The target is an ABC transporter protein from Actinomycetota, possibly just one domain of it. The binding site takes in a helix-and-loop stretch near its N-terminus, an acidic loop beside two tryptophans, and a strand near the C-terminus. The binder is an 87-residue miniprotein that meets these with two helices and a short strand of its own.

Target sequence: MNTDPDVVADGLRAWARGIYPLEAGVELLIRSCGGRFASSGMPWVQPGEDPGWWWVDVDQLSADNFAALSGGETRILSIAAALLGGTPVNLYDAIPGLDRDHAQLVLAALAHACGSHEHRGALVPDPEGRYRAVDGTRMRIRRLGSLYPWPRAE

Starting binder: NFYYEPGKRKSKKPKSSEMLEQLAEKYARYLIRKQRRAARNGGSGEDAFDLEEELAKAQYTLYEEEGLSSEEVARVAQLIREMVAAA

The two are predicted to dock like this:
Amino acid sequence: MNTDPDVVADGLRAWARGIYPLEAGVELLIRSCGGRFASSGMPWVQPGEDPGWWWVDVDQLSADNFAALSGGETRILSIAAALLGGTPVNLYDAIPGLDRDHAQLVLAALAHACGSHEHRGALVPDPEGRYRAVDGTRMRIRRLGSLYPWPRAE
Amino acid sequence: NFYYEPGKRKSKKPKSSEMLEQLAEKYARYLIRKQRRAARNGGSGEDAFDLEEELAKAQYTLYEEEGLSSEEVARVAQLIREMVAAA
Repeated sequence: MNTDPDVVADGLRAWARGIYPLEAGVELLIRSCGGRFASSGMPWVQPGEDPGWWWVDVDQLSADNFAALSGGETRILSIAAALLGGTPVNLYDAIPGLDRDHAQLVLAALAHACGSHEHRGALVPDPEGRYRAVDGTRMRIRRLGSLYPWPRAE
Repeated sequence: NFYYEPGKRKSKKPKSSEMLEQLAEKYARYLIRKQRRAARNGGSGEDAFDLEEELAKAQYTLYEEEGLSSEEVARVAQLIREMVAAA
């Protein structure tokens, strides 16, 4: 079952959307190692019943499934698993030895996971907003720029 | 306390119950952990966990970004409430 990688990535993003650490973990899978770890062949990448719906089975992101992988690949997967709410990672072990490209992705993932990105912010008053405070004040979501944005695709 | 008022969009293609449950489970798992962290940090009110505020944020994302119908958003929100209450 070899589904278009862009379709899988879009599905995983939709599944993670709304929860910052899940979004970061999914982006880390999609962006690292040519996107191989976000492909339909991976044990943790699961299809849903709905067309284009994909999700991460975080229990499959474990050392049992990393045996054939390089140290760098294992570090990235361990960090992604932790972001996805799975097995914890020891940063003392995982951060040293990341190559420059992976280190950049990990920094972006952490900045996203803590909510520093533009995607989501605090509520602010807005006469056109769809949120309502108890006193009737209309509100909207404030967007903030990320402290360390994801690299642009080239 | 805030409430999200979604528009009245109806779904052209209903999402499966599996998808709605998976969306609810991911939010509930995250919110249960957030609630537990808030309780450990004092739980005295000023940093208190506010489920309805969290649900408003989730409903915004489900409607505006995921494209769920208003009925599907309401269903997911109710599932989240039930799962968090059961924890």

However plausible they look, all the structures and binding effects here are computed, not measured. Each variant mutates the binder and is compared with the parent, the best design so far.

## Variant 1: Y4->W and E5->W

Placing tryptophans at the end of the binder's strand is predicted to be tolerated. Y4 lies against target R130 and Y131, while E5 makes a backbone hydrogen bond to target R130 and a salt bridge to R132. Neither tryptophan keeps a steady contact, so the interface doesn't explain the even result. The starting design remains the parent.

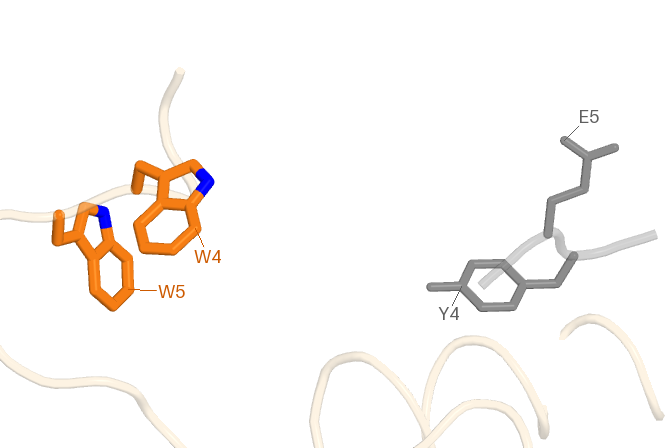
Y4->W and E5->W, with the old binder overlaid on the new pose, old side chains gray and new ones orange; target residues, blue in these close-ups, are too distant to appear here. Dashes in these pictures mark polar contacts in a single prediction; a bond that most other predictions lack is treated as absent in the text.

## Variant 2: Q22->V and Y30->W

These first-helix mutations bring a large predicted loss. V22 still touches target W55 but cannot make the glutamine's hydrogen bond to W53, and W30 covers target I19 and P21 as the tyrosine does. Binder M19 and Y27 also lose contacts. Valine's poor fit to helices or tryptophan's bulk could be unsettling this face.

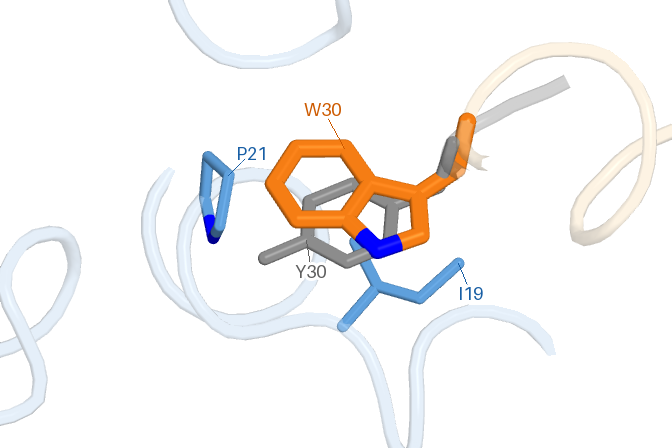
Y30->W beside target I19 and P21.

## Variant 3: N1->G and E46->D

With these two loop mutations, predicted affinity rises. G1 keeps the asparagine's backbone hydrogen bond to target V134, and position 46 has no steady target contact before or after. Binder F2 gains packing against target Y131. A flexible glycine may help the strand settle, though neither mutation is tested alone. This variant becomes the parent.

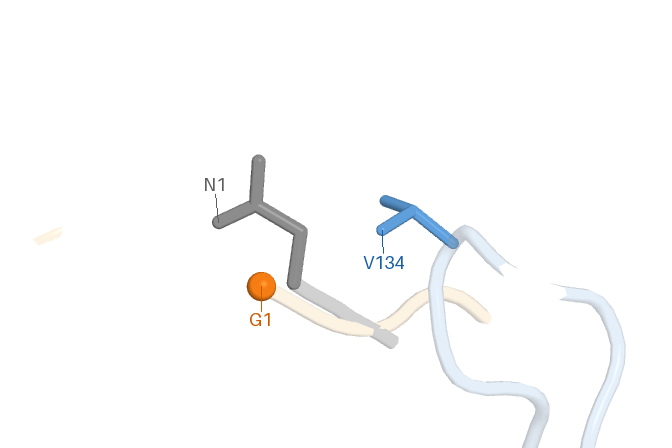
N1->G beside target V134.

## Variant 4: F2->W and E64->S

This variant is a much poorer predicted binder. In the parent, F2 on the strand rests against target L123 and Y131, and E64 on the second helix pairs with target R130. The variant has no reliably modelled binding position, so its contacts are unknown. Tryptophan may be too big, and serine lacks the charge for a salt bridge.

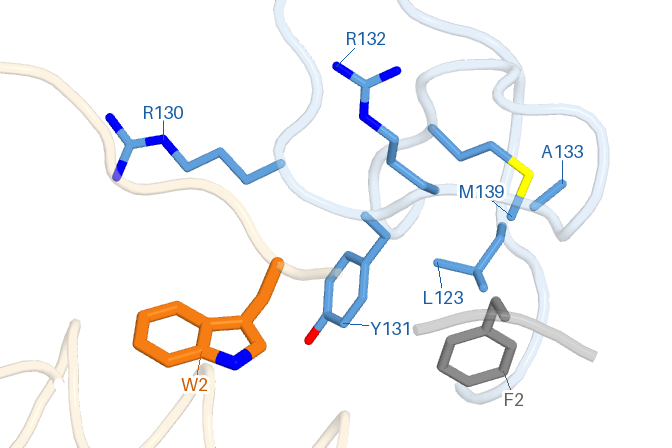
F2->W, overlaid on the parent's pose, with target L123, R130, Y131, R132, A133 and M139.

## Variant 5: Q22->L and E66->L

A leucine in each helix gives a predicted gain. L22 gives up the hydrogen bond to target W53 but stays against W55, a natural partner for a hydrophobic side chain. L66 keeps the glutamate's packing on target A14 and R17, while neighbouring binder E65 takes over the salt bridge to R17.

The design thus seems to gain nonpolar contact without sacrificing the charge pair. Variant 2 loses the same W53 hydrogen bond, so that bond alone is unlikely to explain its result. Both leucines join G1 and D46 in the new parent.

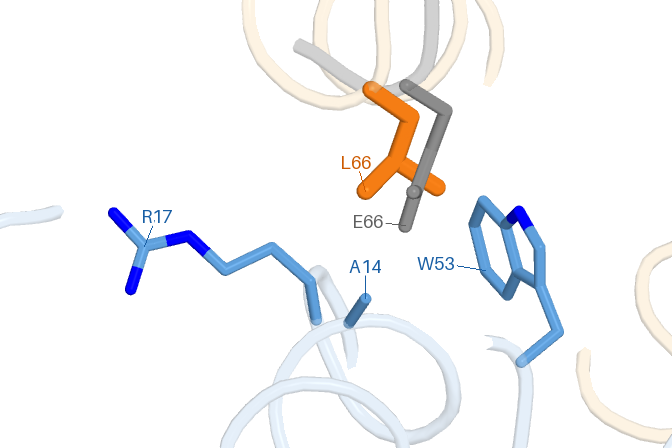
E66->L with target A14, R17 and W53.

## Variant 6: K26->V and R33->T

Predicted affinity falls steeply when these first-helix side chains are shortened. K26 donates hydrogen bonds to the backbone of target W15 and R17 and lies along target W15, I19 and L22. R33 bonds to the backbone of target G85. The modelling finds no convincing arrangement for the variant, plausibly because valine and threonine cannot reach those backbone oxygens.

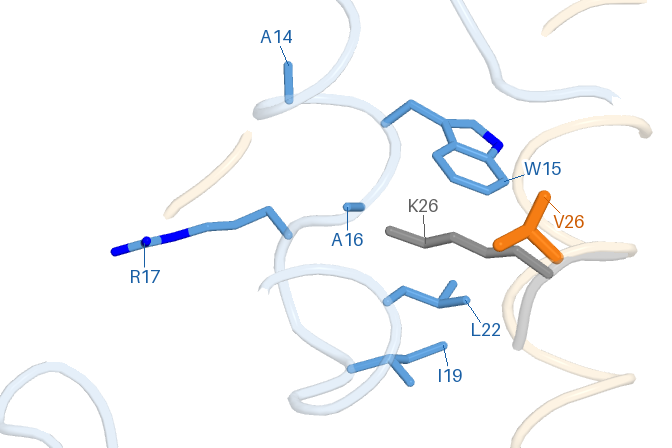
K26->V, overlaid on the parent's pose, with target A14, W15, A16, R17, I19 and L22.

## Variant 7: G1->V and Y30->L

This combination is predicted to be very damaging. V1 loses the backbone hydrogen bond to target V134, and binder Y3 loses its own to R132, suggesting that the strand is peeling away. On the first helix, L30 holds target I19 but no longer reaches P21. Aromatic rings pack well against proline, so either site could contribute.

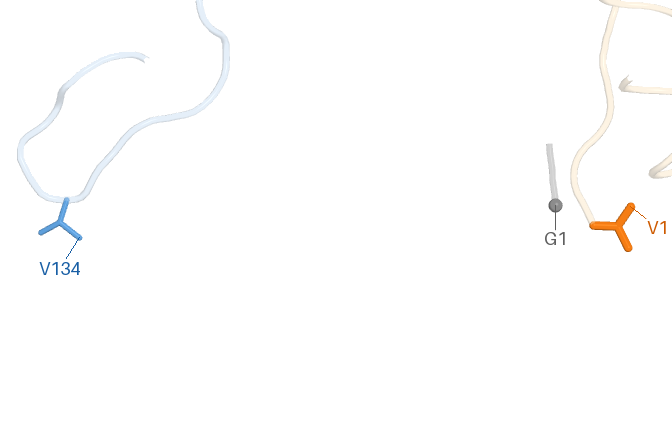
G1->V near target V134.

## Variant 8: E5->N and S16->D

Predicted affinity decreases with these loop mutations. Neutral N5 loses the salt bridge to target R132. S16, just before the first helix, hydrogen-bonds to target D50 through both backbone and side chain, whereas D16 makes no steady contact. Repulsion between the two aspartates is a reasonable suspect, and binder M19 also slips off D50.

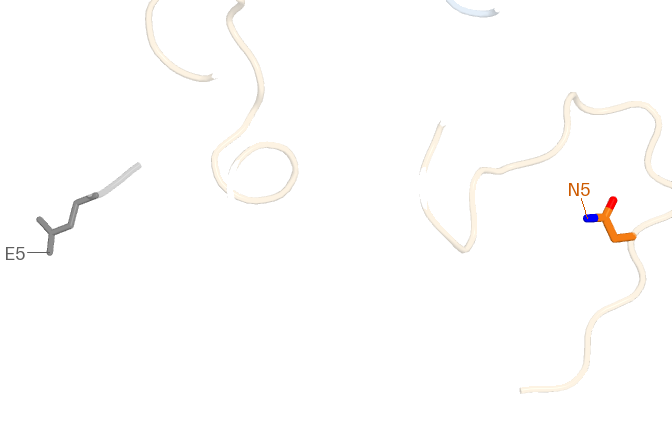
E5->N, with the old binder overlaid on the new pose and no target residue near enough to draw.

## Variant 9: Y3->S and S16->Q

The result here is a predicted loss. S3 preserves the strand's backbone hydrogen bond to target R132 but not the tyrosine's packing against it. Q16 touches target D50 and keeps the backbone bond, yet lacks serine's side-chain bond. New salt bridges from binder E5 and E65 to target R138 and R143 apparently don't compensate.

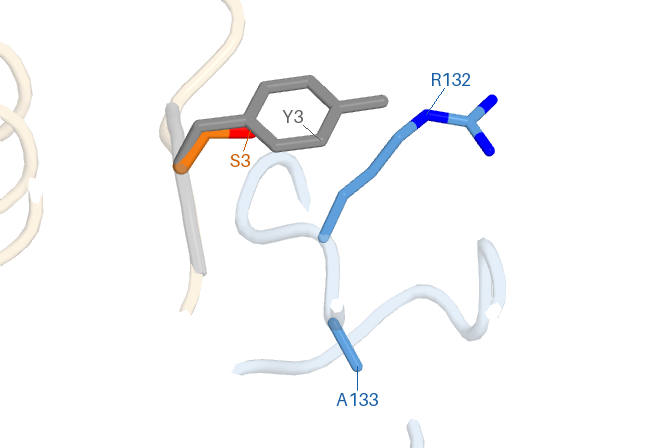
Y3->S with target R132 and A133.

## Variant 10: E5->P and Y27->E

These mutations produce a sharp drop in predicted affinity. P5 loses the salt bridge to target R132. E27, on the first helix, still touches target I19 but lacks the tyrosine's hydrogen bond to the R17 backbone. The binder shifts, and G1 and F2 lose contacts with the target strand. Proline may distort the binder's backbone, and a charge probably suits I19 poorly.

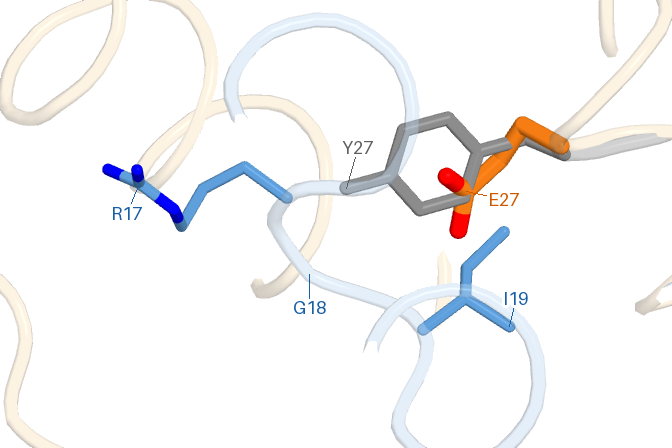
Y27->E with target R17, G18 and I19.

## Variant 11: Y3->T and Y27->W

Predicted affinity holds roughly steady. T3 stops packing on target R132 but retains the backbone bond. W27 trades the hydrogen bond to target R17 for packing across G18 as well as I19, and binder R29 picks up a salt bridge to target D59. Neither tyrosine appears essential, although ring bulk may matter at position 27. The parent is kept.

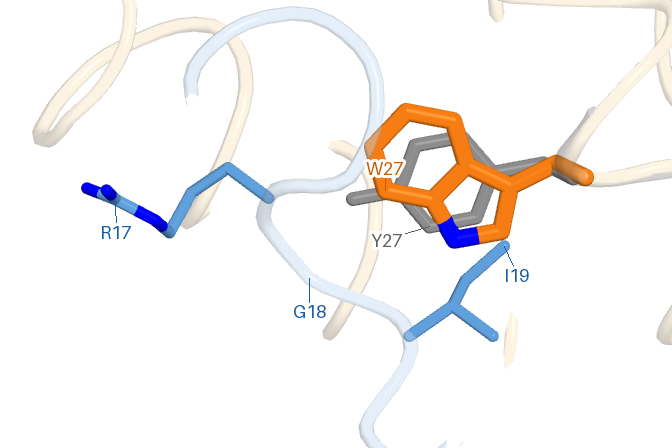
Y27->W with target R17, G18 and I19.

## Variant 12: S16->T and Y60->R

This pair makes a poorer predicted binder. Despite its hydroxyl, T16 loses both hydrogen bonds to target D50, perhaps because its extra methyl disturbs the geometry. On the second helix, Y60 packs against target Y131, whereas R60 finds no steady partner. Binder F2, Y4 and Y30 each lose a contact too.

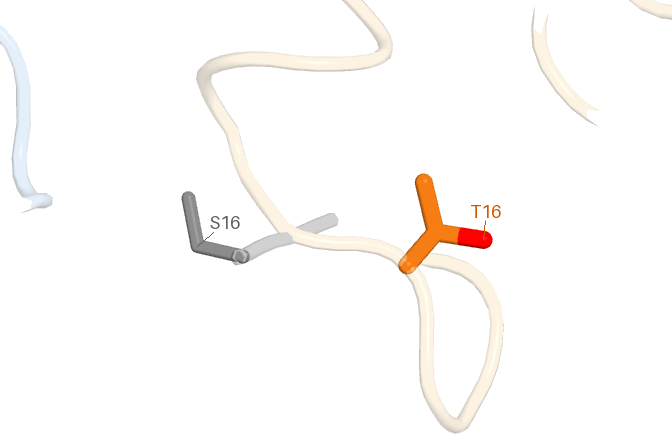
S16->T, with the old binder overlaid on the new pose and no target residue near enough to draw.

## Variant 13: K57->M and Y60->F

These second-helix mutations leave predicted affinity about where it is. K57 only grazes target R120 and Y131, while M57 packs against both, with no evident payoff. F60 keeps the contact with target Y131, suggesting that the ring matters more than the hydroxyl. Neither mutation is carried forward.

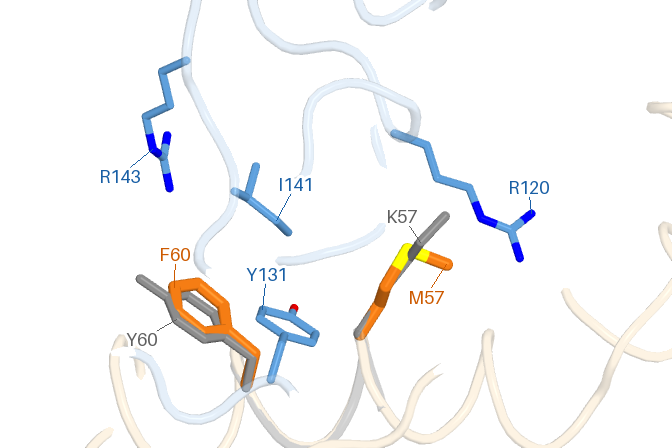
K57->M and Y60->F with target R120, Y131, I141 and R143.

## Variant 14: L22->V and K26->Y

A large predicted loss follows these first-helix mutations, and the variant's placement is too uncertain to assign contacts. In the parent, binder L22 rests on target W55 and K26 bonds to the backbone of target W15 and R17. Tyrosine is unlikely to reproduce the amine's paired hydrogen bonds. Valine at 22 also appears in variant 2, however, so the blame may be shared.

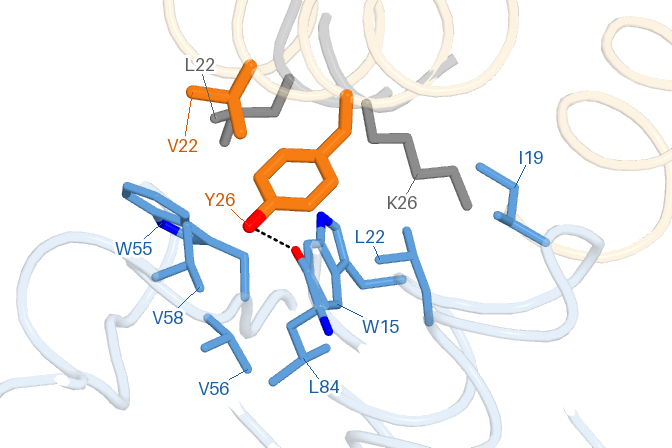
L22->V and K26->Y with target W15, I19, L22, W55, V56, V58 and L84.

## Variant 15: S16->K and L66->M

Predicted affinity falls. K16 lies against target E49 and D50 and keeps the backbone bond to D50, but forms no salt bridge to replace serine's side-chain bond. Opposite charges alone seem insufficient here. On the second helix, M66 touches target W53 instead of the leucine's partners, A14 and R17.

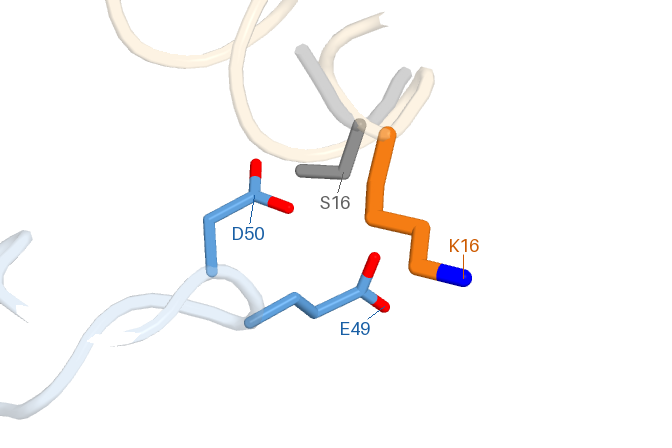
S16->K with target E49 and D50.

## Variant 16: R29->W and A56->V

Enlarging one residue in each helix is predicted to be damaging. R29 just brushes target V58, and W29 does no more against target G85. V56 touches target Y131 as the alanine does, but binder Y4 loses its contact with that ring. The larger valine may crowd a shared surface.

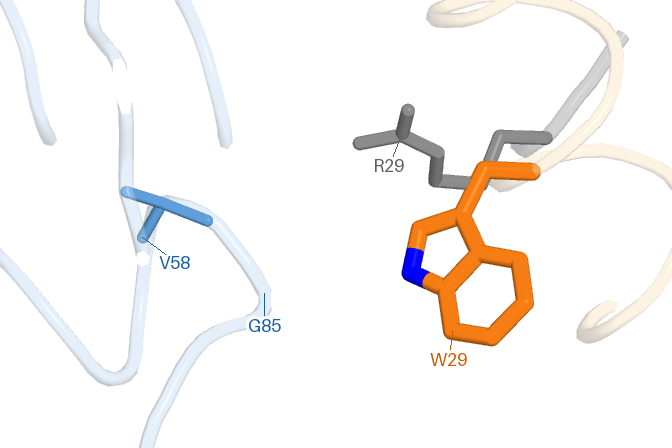
R29->W near target V58 and G85.

## Variant 17: E5->D and M19->I

These conservative mutations lower predicted affinity. D5 keeps the charge but loses the salt bridge to target R132, perhaps for lack of reach. On the first helix, I19 packs on target D50 and W53 just as methionine does, and binder K15 and E18 gain contacts. Since variant 1 tolerates losing that bridge, the contacts don't fully explain the decline.

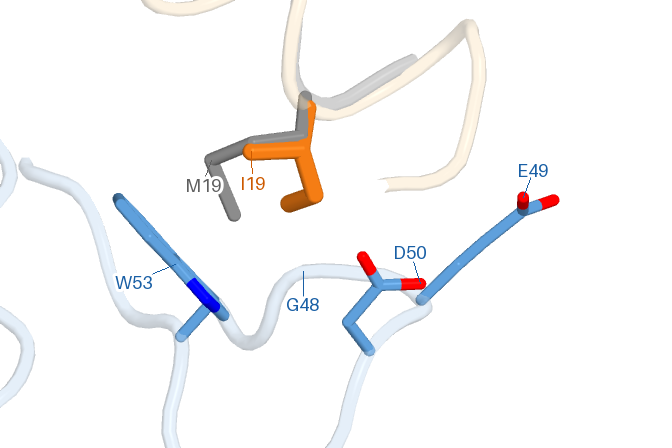
M19->I with target G48, E49, D50 and W53.

## What this target wants from a binder

The best design is variant 5, which carries N1->G, Q22->L, E46->D and E66->L and is a far better predicted binder than the start.

Final binder: GFYYEPGKRKSKKPKSSEMLELLAEKYARYLIRKQRRAARNGGSGDDAFDLEEELAKAQYTLYEELGLSSEEVARVAQLIREMVAAA

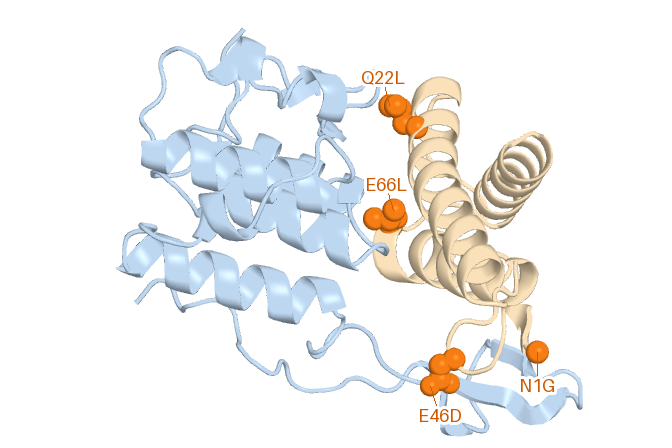
The final complex, with the target pale blue, the binder pale orange and the side chains that differ from the start as orange spheres.

Mutations come in pairs, so preferences at single positions are inferences. Along the target strand, the predictions favor backbone pairing from binder positions 1 and 3 to target V134 and R132, with glycine at 1 and phenylalanine at 2. Target Y131 is best met by a small residue at binder 56 and an aromatic ring at 60.

On the first helix, they favor leucine at 22 against target W55, aromatics at 27 and 30 over target I19 and P21, and the long hydrogen-bond donors K26 and R33 reaching the target's backbone. Just before that helix, serine at 16 suits target D50: every variant replacing it is a poorer predicted binder. On the second helix, glutamates at 64 and 65 pair with target R130 and R17, leaving leucine at 66 to pack on target A14 and R17.

Binder positions 3, 4 and 57 look more forgiving. The predictions argue against valine at 1, 22 or 56, tryptophan at 2, proline at 5, a charge at 27 or 60, and replacing K26.